The starting design is an antibody Fv set against a DUF4406 domain-containing protein from Eubacteriales. All structures and binding effects here are computed estimates that experiments would have to confirm.

Target: MKLVYICSRYRADATHTVEEAVDSALYACSVAISKGYAPIAPHLYLPRCLDDNEPAERAAGTAAGLAFLAVCDEVWQWGKTITEGMAAELARAKELGIPIKVYNTLGIPYEQWNSVKLANDPAYIAECRKAGREL

Starting design, with each chain numbered sequentially: VH: EVQLVQSGAEVKEPGSSVKVSCKASGGTFSRLAISWVRQAPGQGLEWMGVIILIKGTTNYAQKFQGRVTITADESTTTVYMELSSLRSDDTALYYCARNNILYDDGVIFLMRMAPWGQGTLVTVSS VL: AIRMTQSPSSLSASVGDRVTITCRASQSIIIILNWYQQKPGKAPKVLIYGTFVRKSGVPSRFSGSGSGTDFTLTISRLQPEDFATYYCQQVFGSTASFGGGTKVEIK

Computed backbone of the complex, before any changes:
């Protein structure tokens, strides 16, 4: 069974909450399981024992996450926007030669998202036209 | 923890409109997404539409397009659903519910609905 | 629009039975599928979201599975409190729709 490291955001900002980040990571894990992977997402549990606002504790959490990443077969970048924590994880994956796959938050390869929307979903196309959104 | 409290039951005549309120407390109002779902007596759940406050957008189910309007008042942290041109088959229990969302690069995807309001019975006399 | 066909519309079962409820989507592209339980006089409550993820506090006898167009909710050992109506819900972008519901009744 292949191991996959879920590389996704955690920290809140002006447009994102921790709750949204947890939901996104849980959904990424569910997609991984549906594809026959064993997902690893340390940011689902490490913040329960570490204060992410303390620099030393954030560094310890990052180091623990990188240790888990090092034993994974793949890394999934979950979302286009790369946060500081994600950047460290992606850099480590590249250093170790671990494949990185980039997905949007629905689990679609990011480079394929517009193609999938337009070509394969008449309901989405109809909804976009009704709402006045560009295809 | 977000809580949703809805306005009370209403009795309406055919051809009129109803406006149901859903007051949110807890959480940050401007970040909520609120859906409206109705259930006719003995029937299943029907999704009517959503207001997504972080984007300031609405989206309605095709069945209700043109009759439903969902609005919000940030000063009272209240979302409203107005249904016009009422018919007897609009008699139903109307719920508001918070959608969890996934948000990345300007794209929003609705997820689960939790919590739900207590429901508002709207009866349209025949 | 994507239609959800939920089956069966009702079933009778005994305490301890294994119960399986299915939802079929009219097409497959991107489907976030959720399962809700509703008891008489109560608002629905989420059991499973994202096809597989059990909501915190939901008993482990509830499980979700499926892919593509075919999705299932399974109750491995039916309990007295599980007699209720169950709904699937598909979500795509900023739209949603519910299946027709499955009433689980005591036999």
């Amino acid at each position: 069974m292949k191991l996959v490291y879920i590389c996704s955001r955690y920290r809140a900002d002006a447009t994102h909450t921790v709750e949204e980040a947890v939901d996104s990571a849980l959904y990424a894990c569910s997609v991984a399981i549906s594809k026959g992977y064993a997902p690893i997402a340390p940011h689902l549990y490490l913040p329960r024992c570490l204060d992410d606002n303390e620099p030393a504790e954030r560094a310890a959490g990052t180091a623990a996450g990188l240790a888990f990443l090092a034993v994974c077969d793949e890394v999934w970048q979950w979302g286009k926007t790369i946060t500081e924590g994600m950047a460290a994880e992606l850099a480590r994956a590249k250093e170790l030669g671990i494949p990185i796959k980039v997905y949007n938050t629905l689990g679609i390869p990011y480079e394929q998202w517009n193609s999938v929307k337009l070509a394969n979903d008449p309901a989405y196309i109809a909804e976009c036209r009704k709402a006045g959104r560009e295809l | 923890e977000v809580q949703l409290v809805q306005s009370g039951a209403e009795v309406k005549e055919p051809g009129s409109s109803v406006k149901v309120s859903c007051k949110a407390s807890g959480g940050t109002f401007s970040r909520l997404a609120i859906s409206w779902v109705r259930q006719a007596p003995g029937q299943g759940l029907e999704w009517m539409g959503v207001i997504i406050l972080i984007k300031g957008t609405t989206n309605y189910a095709q069945k209700f397009q043109g009759r439903v309007t969902i609005t919000a008042d940030e000063s009272t942290t209240t979302v409203y659903m107005e249904l016009s041109s009422l018919r007897s088959d609009d008699t139903a229990l109307y719920y508001c519910a918070r959608n969890n969302i996934l948000y990345d690069d300007g794209v929003i995807f609705l997820m689960r609905m939790a919590p739900w309001g207590q429901g508002t019975l709207v009866t349209v006399s025949s | 629009a994507i239609r959800m066909t939920q089956s069966p519309s009702s079933l009778s079962a005994s305490v301890g039975d294994r119960v399986t409820i299915t939802c079929r989507a009219s097409q497959s592209i991107i489907i976030i599928l959720n399962w809700y339980q509703q008891k008489p006089g109560k608002a629905p409550k989420v059991l499973i979201y994202g096809t597989f993820v059990r909501k915190s506090g939901v008993p482990s006898r509830f499980s979700g599975s499926g892919s593509g167009t075919d999705f299932t909710l399974t109750i491995s050992r039916l309990q007295p409190e599980d007699f209720a109506t169950y709904y699937c819900q598909q979500v795509f972008g900023s739209t949603a729709s519910f299946g027709g519901g499955t009433k689980v009744e005591i036999k």

The heavy chain's CDR-H3 supplies most of the interface. Its R98, N100 and R112 meet the target's acidic E19 and D23, its D104 and D105 reach the loop around K80, and its F109 lies against L106 and W113. Heavy-chain R31 pairs with the target's E20, while the light chain adds hydrophobic contacts.

What is heavy-chain N100R predicted to do to binding? Nothing notable; it holds steady. This CDR-H3 asparagine hydrogen-bonds to the target's E19 and D23, whereas arginine forms a salt bridge with D23 alone. The trade appears even, and the starting design remains the running best.

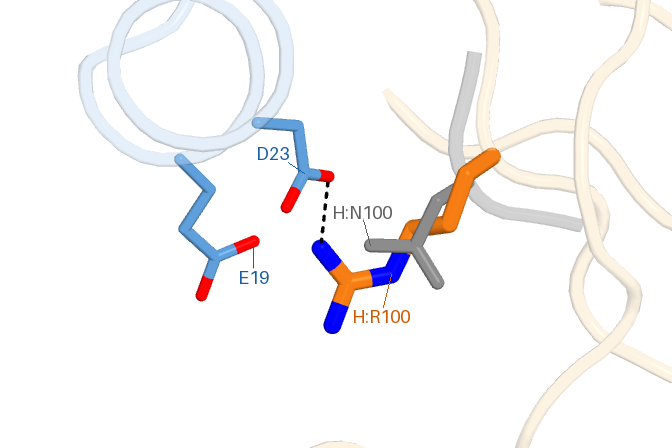
Heavy-chain N100R beside the target's E19 and D23, with the old side chain gray, the new one orange and target residues blue. Dashes in these pictures mark polar contacts in a single prediction; the text goes by what most predictions agree on, which may be fewer bonds.

What do heavy-chain N59A and light-chain Y49V do to predicted affinity? They lower it and are dropped. N59, in CDR-H2, has no lasting contact, and the framework residue Y49 only grazes the target's D23 and L26. The variant cannot be placed reliably on the target, so contacts leave the loss unexplained.

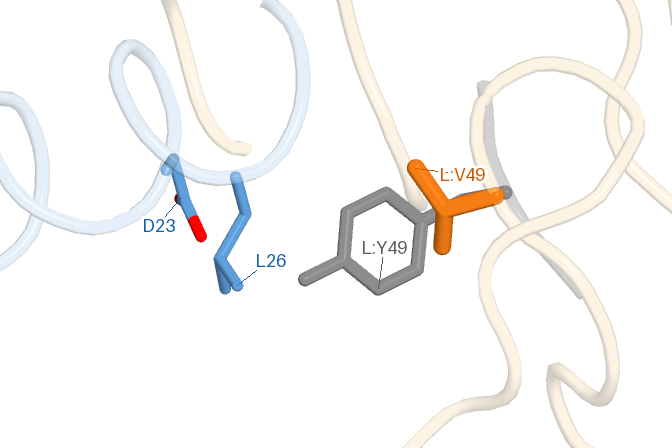
Light-chain Y49V laid onto the earlier pose, near the target's D23 and L26.

Judge the variant with heavy-chain Y103W and D104R: does modelled binding drop? Yes, steeply, and both are discarded. In CDR-H3, Y103 rests on the target's T15 and H16, while D104 lies against G79 and T105 and hydrogen-bonds to the K80 backbone. No dependable pose emerges. A long, positive arginine may fit badly beside that lysine, though the tryptophan could also be responsible.

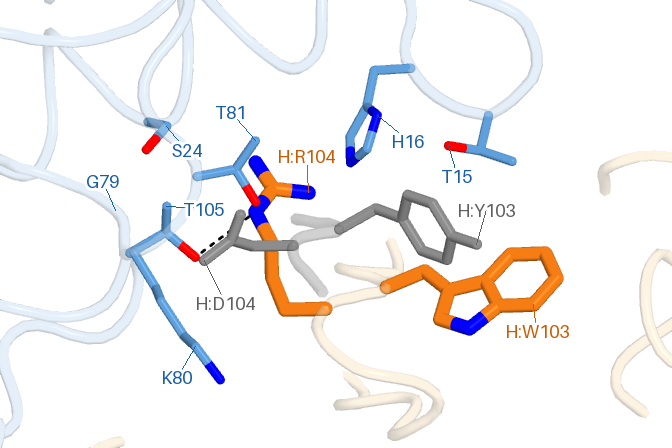
Heavy-chain Y103W and D104R with the target's T15, H16, S24, G79, K80, T81 and T105.

Is heavy-chain I101F expected to improve binding, or is it a liability? Neither; it is neutral and is not kept. Both side chains only brush the target's E20 from CDR-H3, so the ring seems to find nothing more to grip.

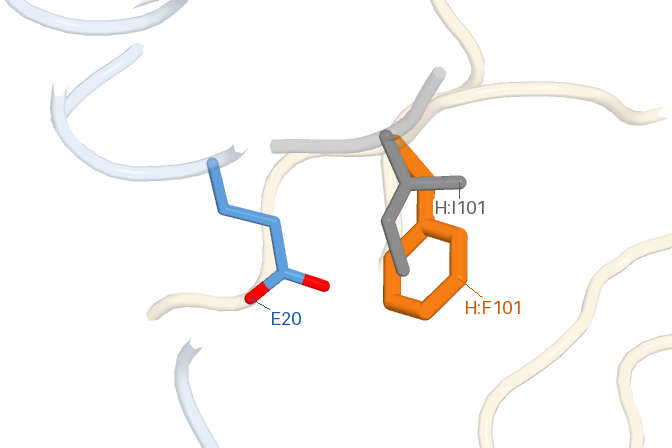
Heavy-chain I101F beside the target's E20.

With light-chain V53L and G93L, would the predicted binder be stronger or weaker? Stronger, and it becomes the running best. In CDR-L2, valine hardly reaches the target's L26 and S30, but the longer leucine settles against both and against Y27. In CDR-L3, leucine reaches the target's W113 where glycine had no steady contact. Both plausibly bury more hydrophobic surface, and their shares cannot be separated.

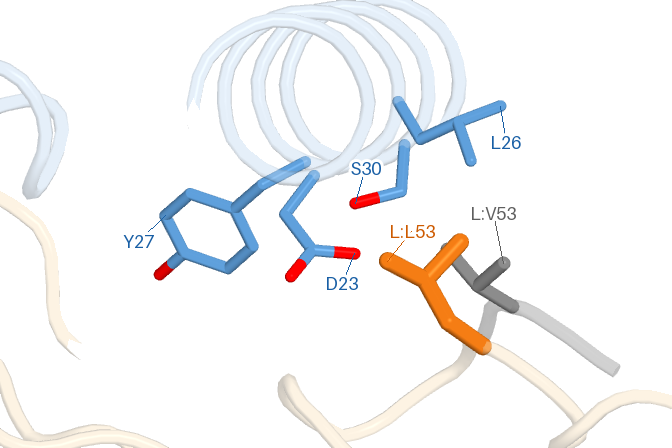
Light-chain V53L with the target's D23, L26, Y27 and S30.

What should heavy-chain I54T and light-chain F92K do to binding? They are predicted to weaken it and are left behind. The smaller threonine loses CDR-H2's contact with the target's T15, while lysine in CDR-L3 touches N120 as phenylalanine did. Reduced hydrophobic packing may outweigh a new salt bridge between heavy-chain D105 and the target's K117.

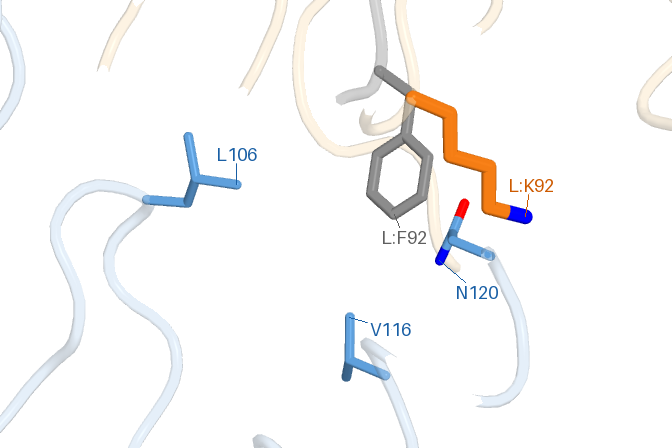
Light-chain F92K with the target's L106, V116 and N120.

What does light-chain I30Y do to computed affinity? It raises it, giving a new running best. By this round the CDR-L1 isoleucine has no stable contact, whereas tyrosine lies against the target's I108 and V116. This lone swap earns the credit, probably because its ring spans a gap to hydrophobic surface. Elsewhere, heavy-chain D104 shifts its hydrogen bonding from the target's T105 to T81.

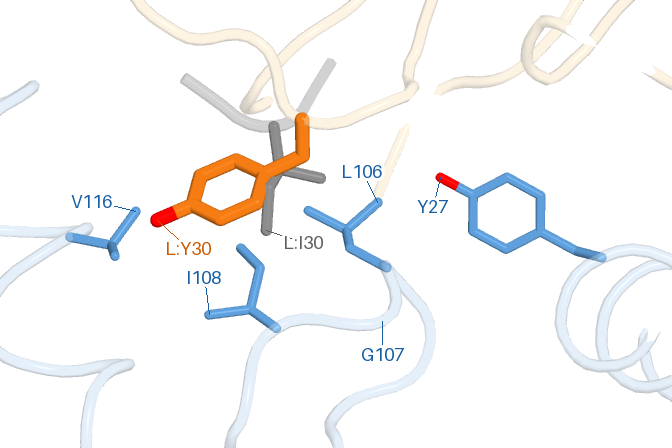
Light-chain I30Y with the target's Y27, L106, G107, I108 and V116.

Does predicted binding fall with heavy-chain L102M and R112S, both in CDR-H3? Yes, so neither stays. Methionine keeps leucine's contact with the target's S24 but trades E20 and T105 for D23. Serine gives up the salt bridge to D23, and heavy-chain R98 and N100 also let go of the target's E19. A looser hold on this acidic helix is a likely cause.

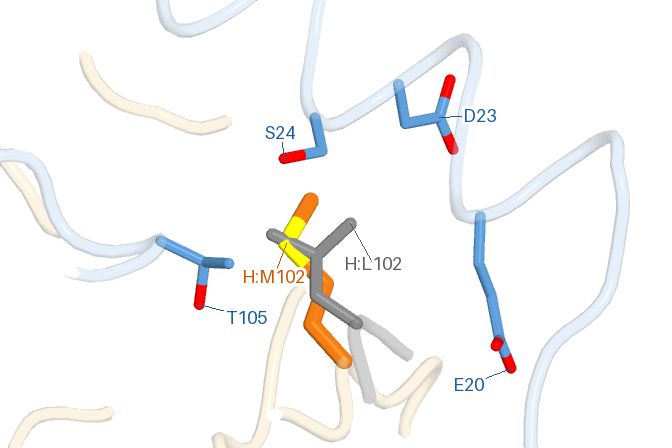
Heavy-chain L102M with the target's E20, D23, S24 and T105.

Do heavy-chain Y103P and light-chain G50P help modelled binding, or are they a liability? They are a liability and are set aside. Proline 103 touches the target's H16 and E20 but loses T15 and the backbone hydrogen bond to E20. Proline 50, in CDR-L2, presses closer to the target's Y27. Either could distort its loop, and heavy-chain D104 does lose its contacts with the target's G79 and the K80 backbone.

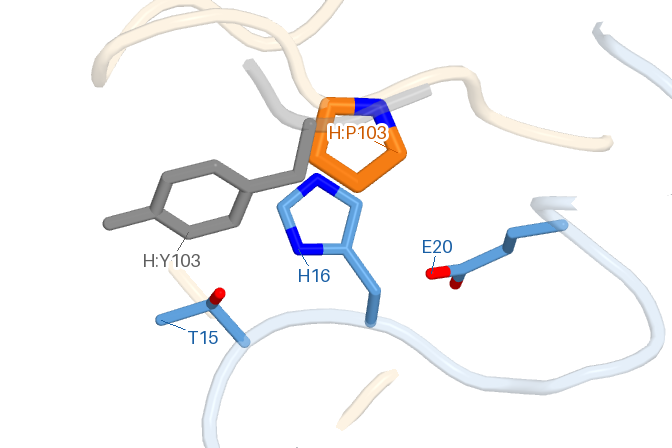
Heavy-chain Y103P with the target's T15, H16 and E20.

Would heavy-chain Y103V with light-chain I31L make a stronger or weaker binder? Neither; the prediction is comparable, and the running best stands. Valine loses the target's T15 but preserves backbone hydrogen bonds to H16 and E20, which suggests the ring is dispensable. In CDR-L1, leucine covers the target's Y27 and V31 just as isoleucine did.

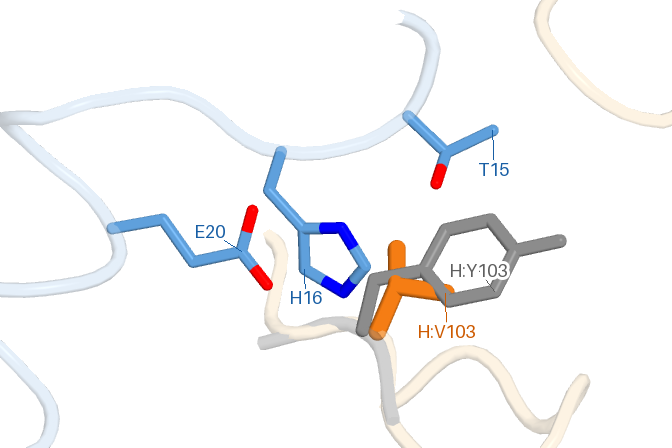
Heavy-chain Y103V with the target's T15, H16 and E20.

What do heavy-chain R98H and light-chain F52Y do to computed binding? Little, and they are not adopted. Histidine forfeits CDR-H3's salt bridge to the target's E19, while tyrosine in CDR-L2 sits on S30 and S34 like phenylalanine. The bridge seems expendable, unless the tyrosine masks its loss.

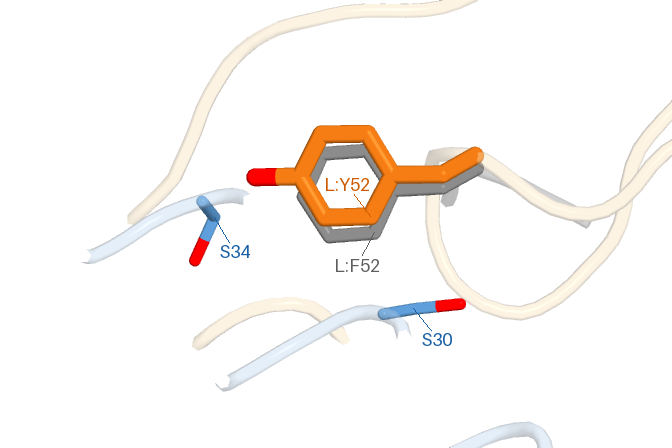
Light-chain F52Y with the target's S30 and S34.

How do heavy-chain N100H and D104L change predicted affinity? They lower it sharply and are rejected. N100 hydrogen-bonds to the target's E19, and D104 to T81 and the K80 backbone. The variant has no trustworthy pose. Leucine's side chain cannot make hydrogen bonds, and both rounds replacing D104 fare very poorly, which points to the aspartate, although neither isolates it.

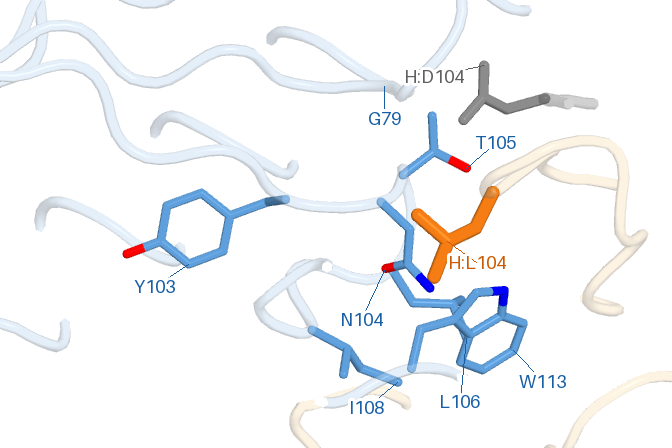
Heavy-chain D104L laid onto the earlier pose, with the target's G79, Y103, N104, T105, L106, I108 and W113.

Judge heavy-chain V107E with light-chain S94N: does expected binding drop? No, it climbs, and the pair joins the running best. The CDR-H3 valine only skims the target's W113. Glutamate lies against that ring, hydrogen-bonds to it and forms a salt bridge with the target's K117. Position 94 in CDR-L3 makes no steady contact either way, so glutamate is the likelier contributor, though it is not tested alone.

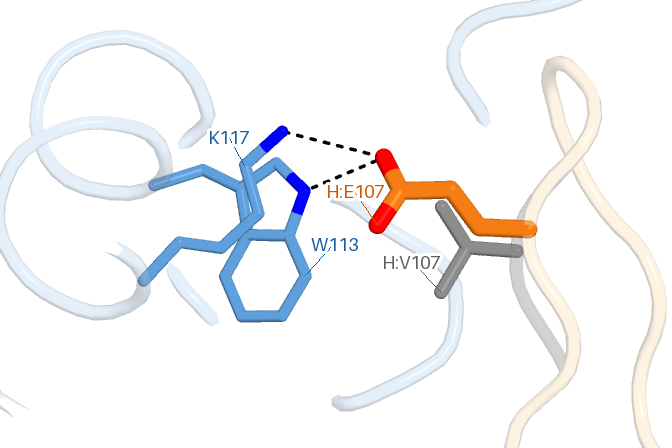
Heavy-chain V107E with the target's W113 and K117.

Are heavy-chain M111F and light-chain F52N a gain or a liability? They improve predicted binding and are carried forward. In CDR-H3, phenylalanine keeps methionine's contact with the target's Y27 and extends to D23. In CDR-L2, asparagine gives up the target's S34 but hydrogen-bonds to S30. A ring beside a tyrosine and an amide beside a serine are both plausible matches, and the gain comes even as heavy-chain Y103 loses its backbone hydrogen bonds.

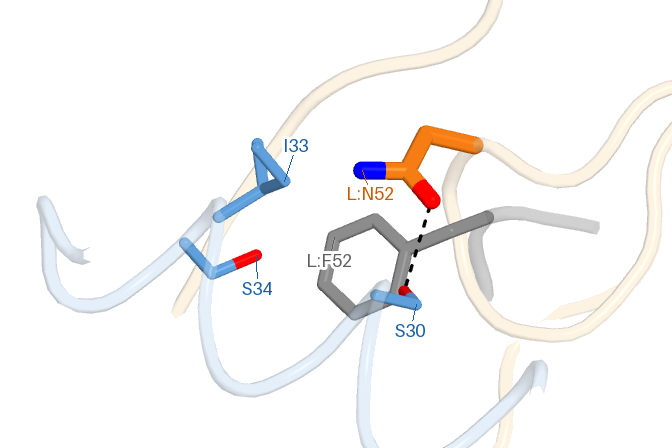
Light-chain F52N with the target's S30, I33 and S34.

Would heavy-chain K55R give a stronger or weaker binder? Neither; it is predicted to be comparable and is not kept. This conservative CDR-H2 swap preserves the charge, and neither side chain holds a contact with the target.

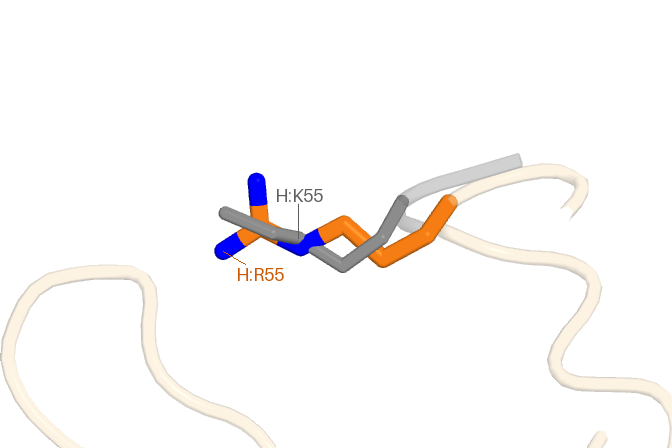
Heavy-chain K55R, with no target residue close enough to be drawn.

Which design comes out best overall? The one carrying heavy-chain V107E and M111F with light-chain I30Y, F52N, V53L, G93L and S94N. It is predicted to bind far better than the start, with a confidently modelled interface.

Its sequences: VH: EVQLVQSGAEVKEPGSSVKVSCKASGGTFSRLAISWVRQAPGQGLEWMGVIILIKGTTNYAQKFQGRVTITADESTTTVYMELSSLRSDDTALYYCARNNILYDDGEIFLFRMAPWGQGTLVTVSS VL: AIRMTQSPSSLSASVGDRVTITCRASQSIYIILNWYQQKPGKAPKVLIYGTNLRKSGVPSRFSGSGSGTDFTLTISRLQPEDFATYYCQQVFLNTASFGGGTKVEIK

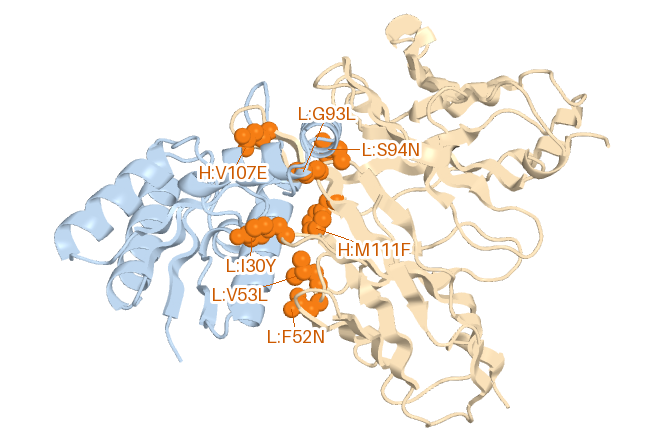
The whole final complex, with the target pale blue, the binder pale orange and side chains that differ from the start as orange spheres.

What does this target want from a binder? The predictions favor a polar heavy-chain core: R31 and R112 facing the target's acidic E20 and D23, and a short, hydrogen-bonding D104 at the G79 to T81 loop. Around it they favor hydrophobic bulk, with heavy-chain L102 and F111 and light-chain L53 along the helix bearing the target's Y27. Heavy-chain F109 and light-chain Y30 and L93 cover the target's L106, I108 and W113, and Y30 is the only gain shown on its own.

Polar partners also appear to suit the target's S30 and W113, supplied by light-chain N52 and heavy-chain E107, although the glutamate's bridge to K117 and its hydrogen bond are absent from the final model. With the caveat that these swaps came in pairs, the predictions argue against replacing heavy-chain D104, shortening heavy-chain R112 or light-chain Y49, putting prolines into the contact loops, and making heavy-chain I54 and light-chain F92 polar.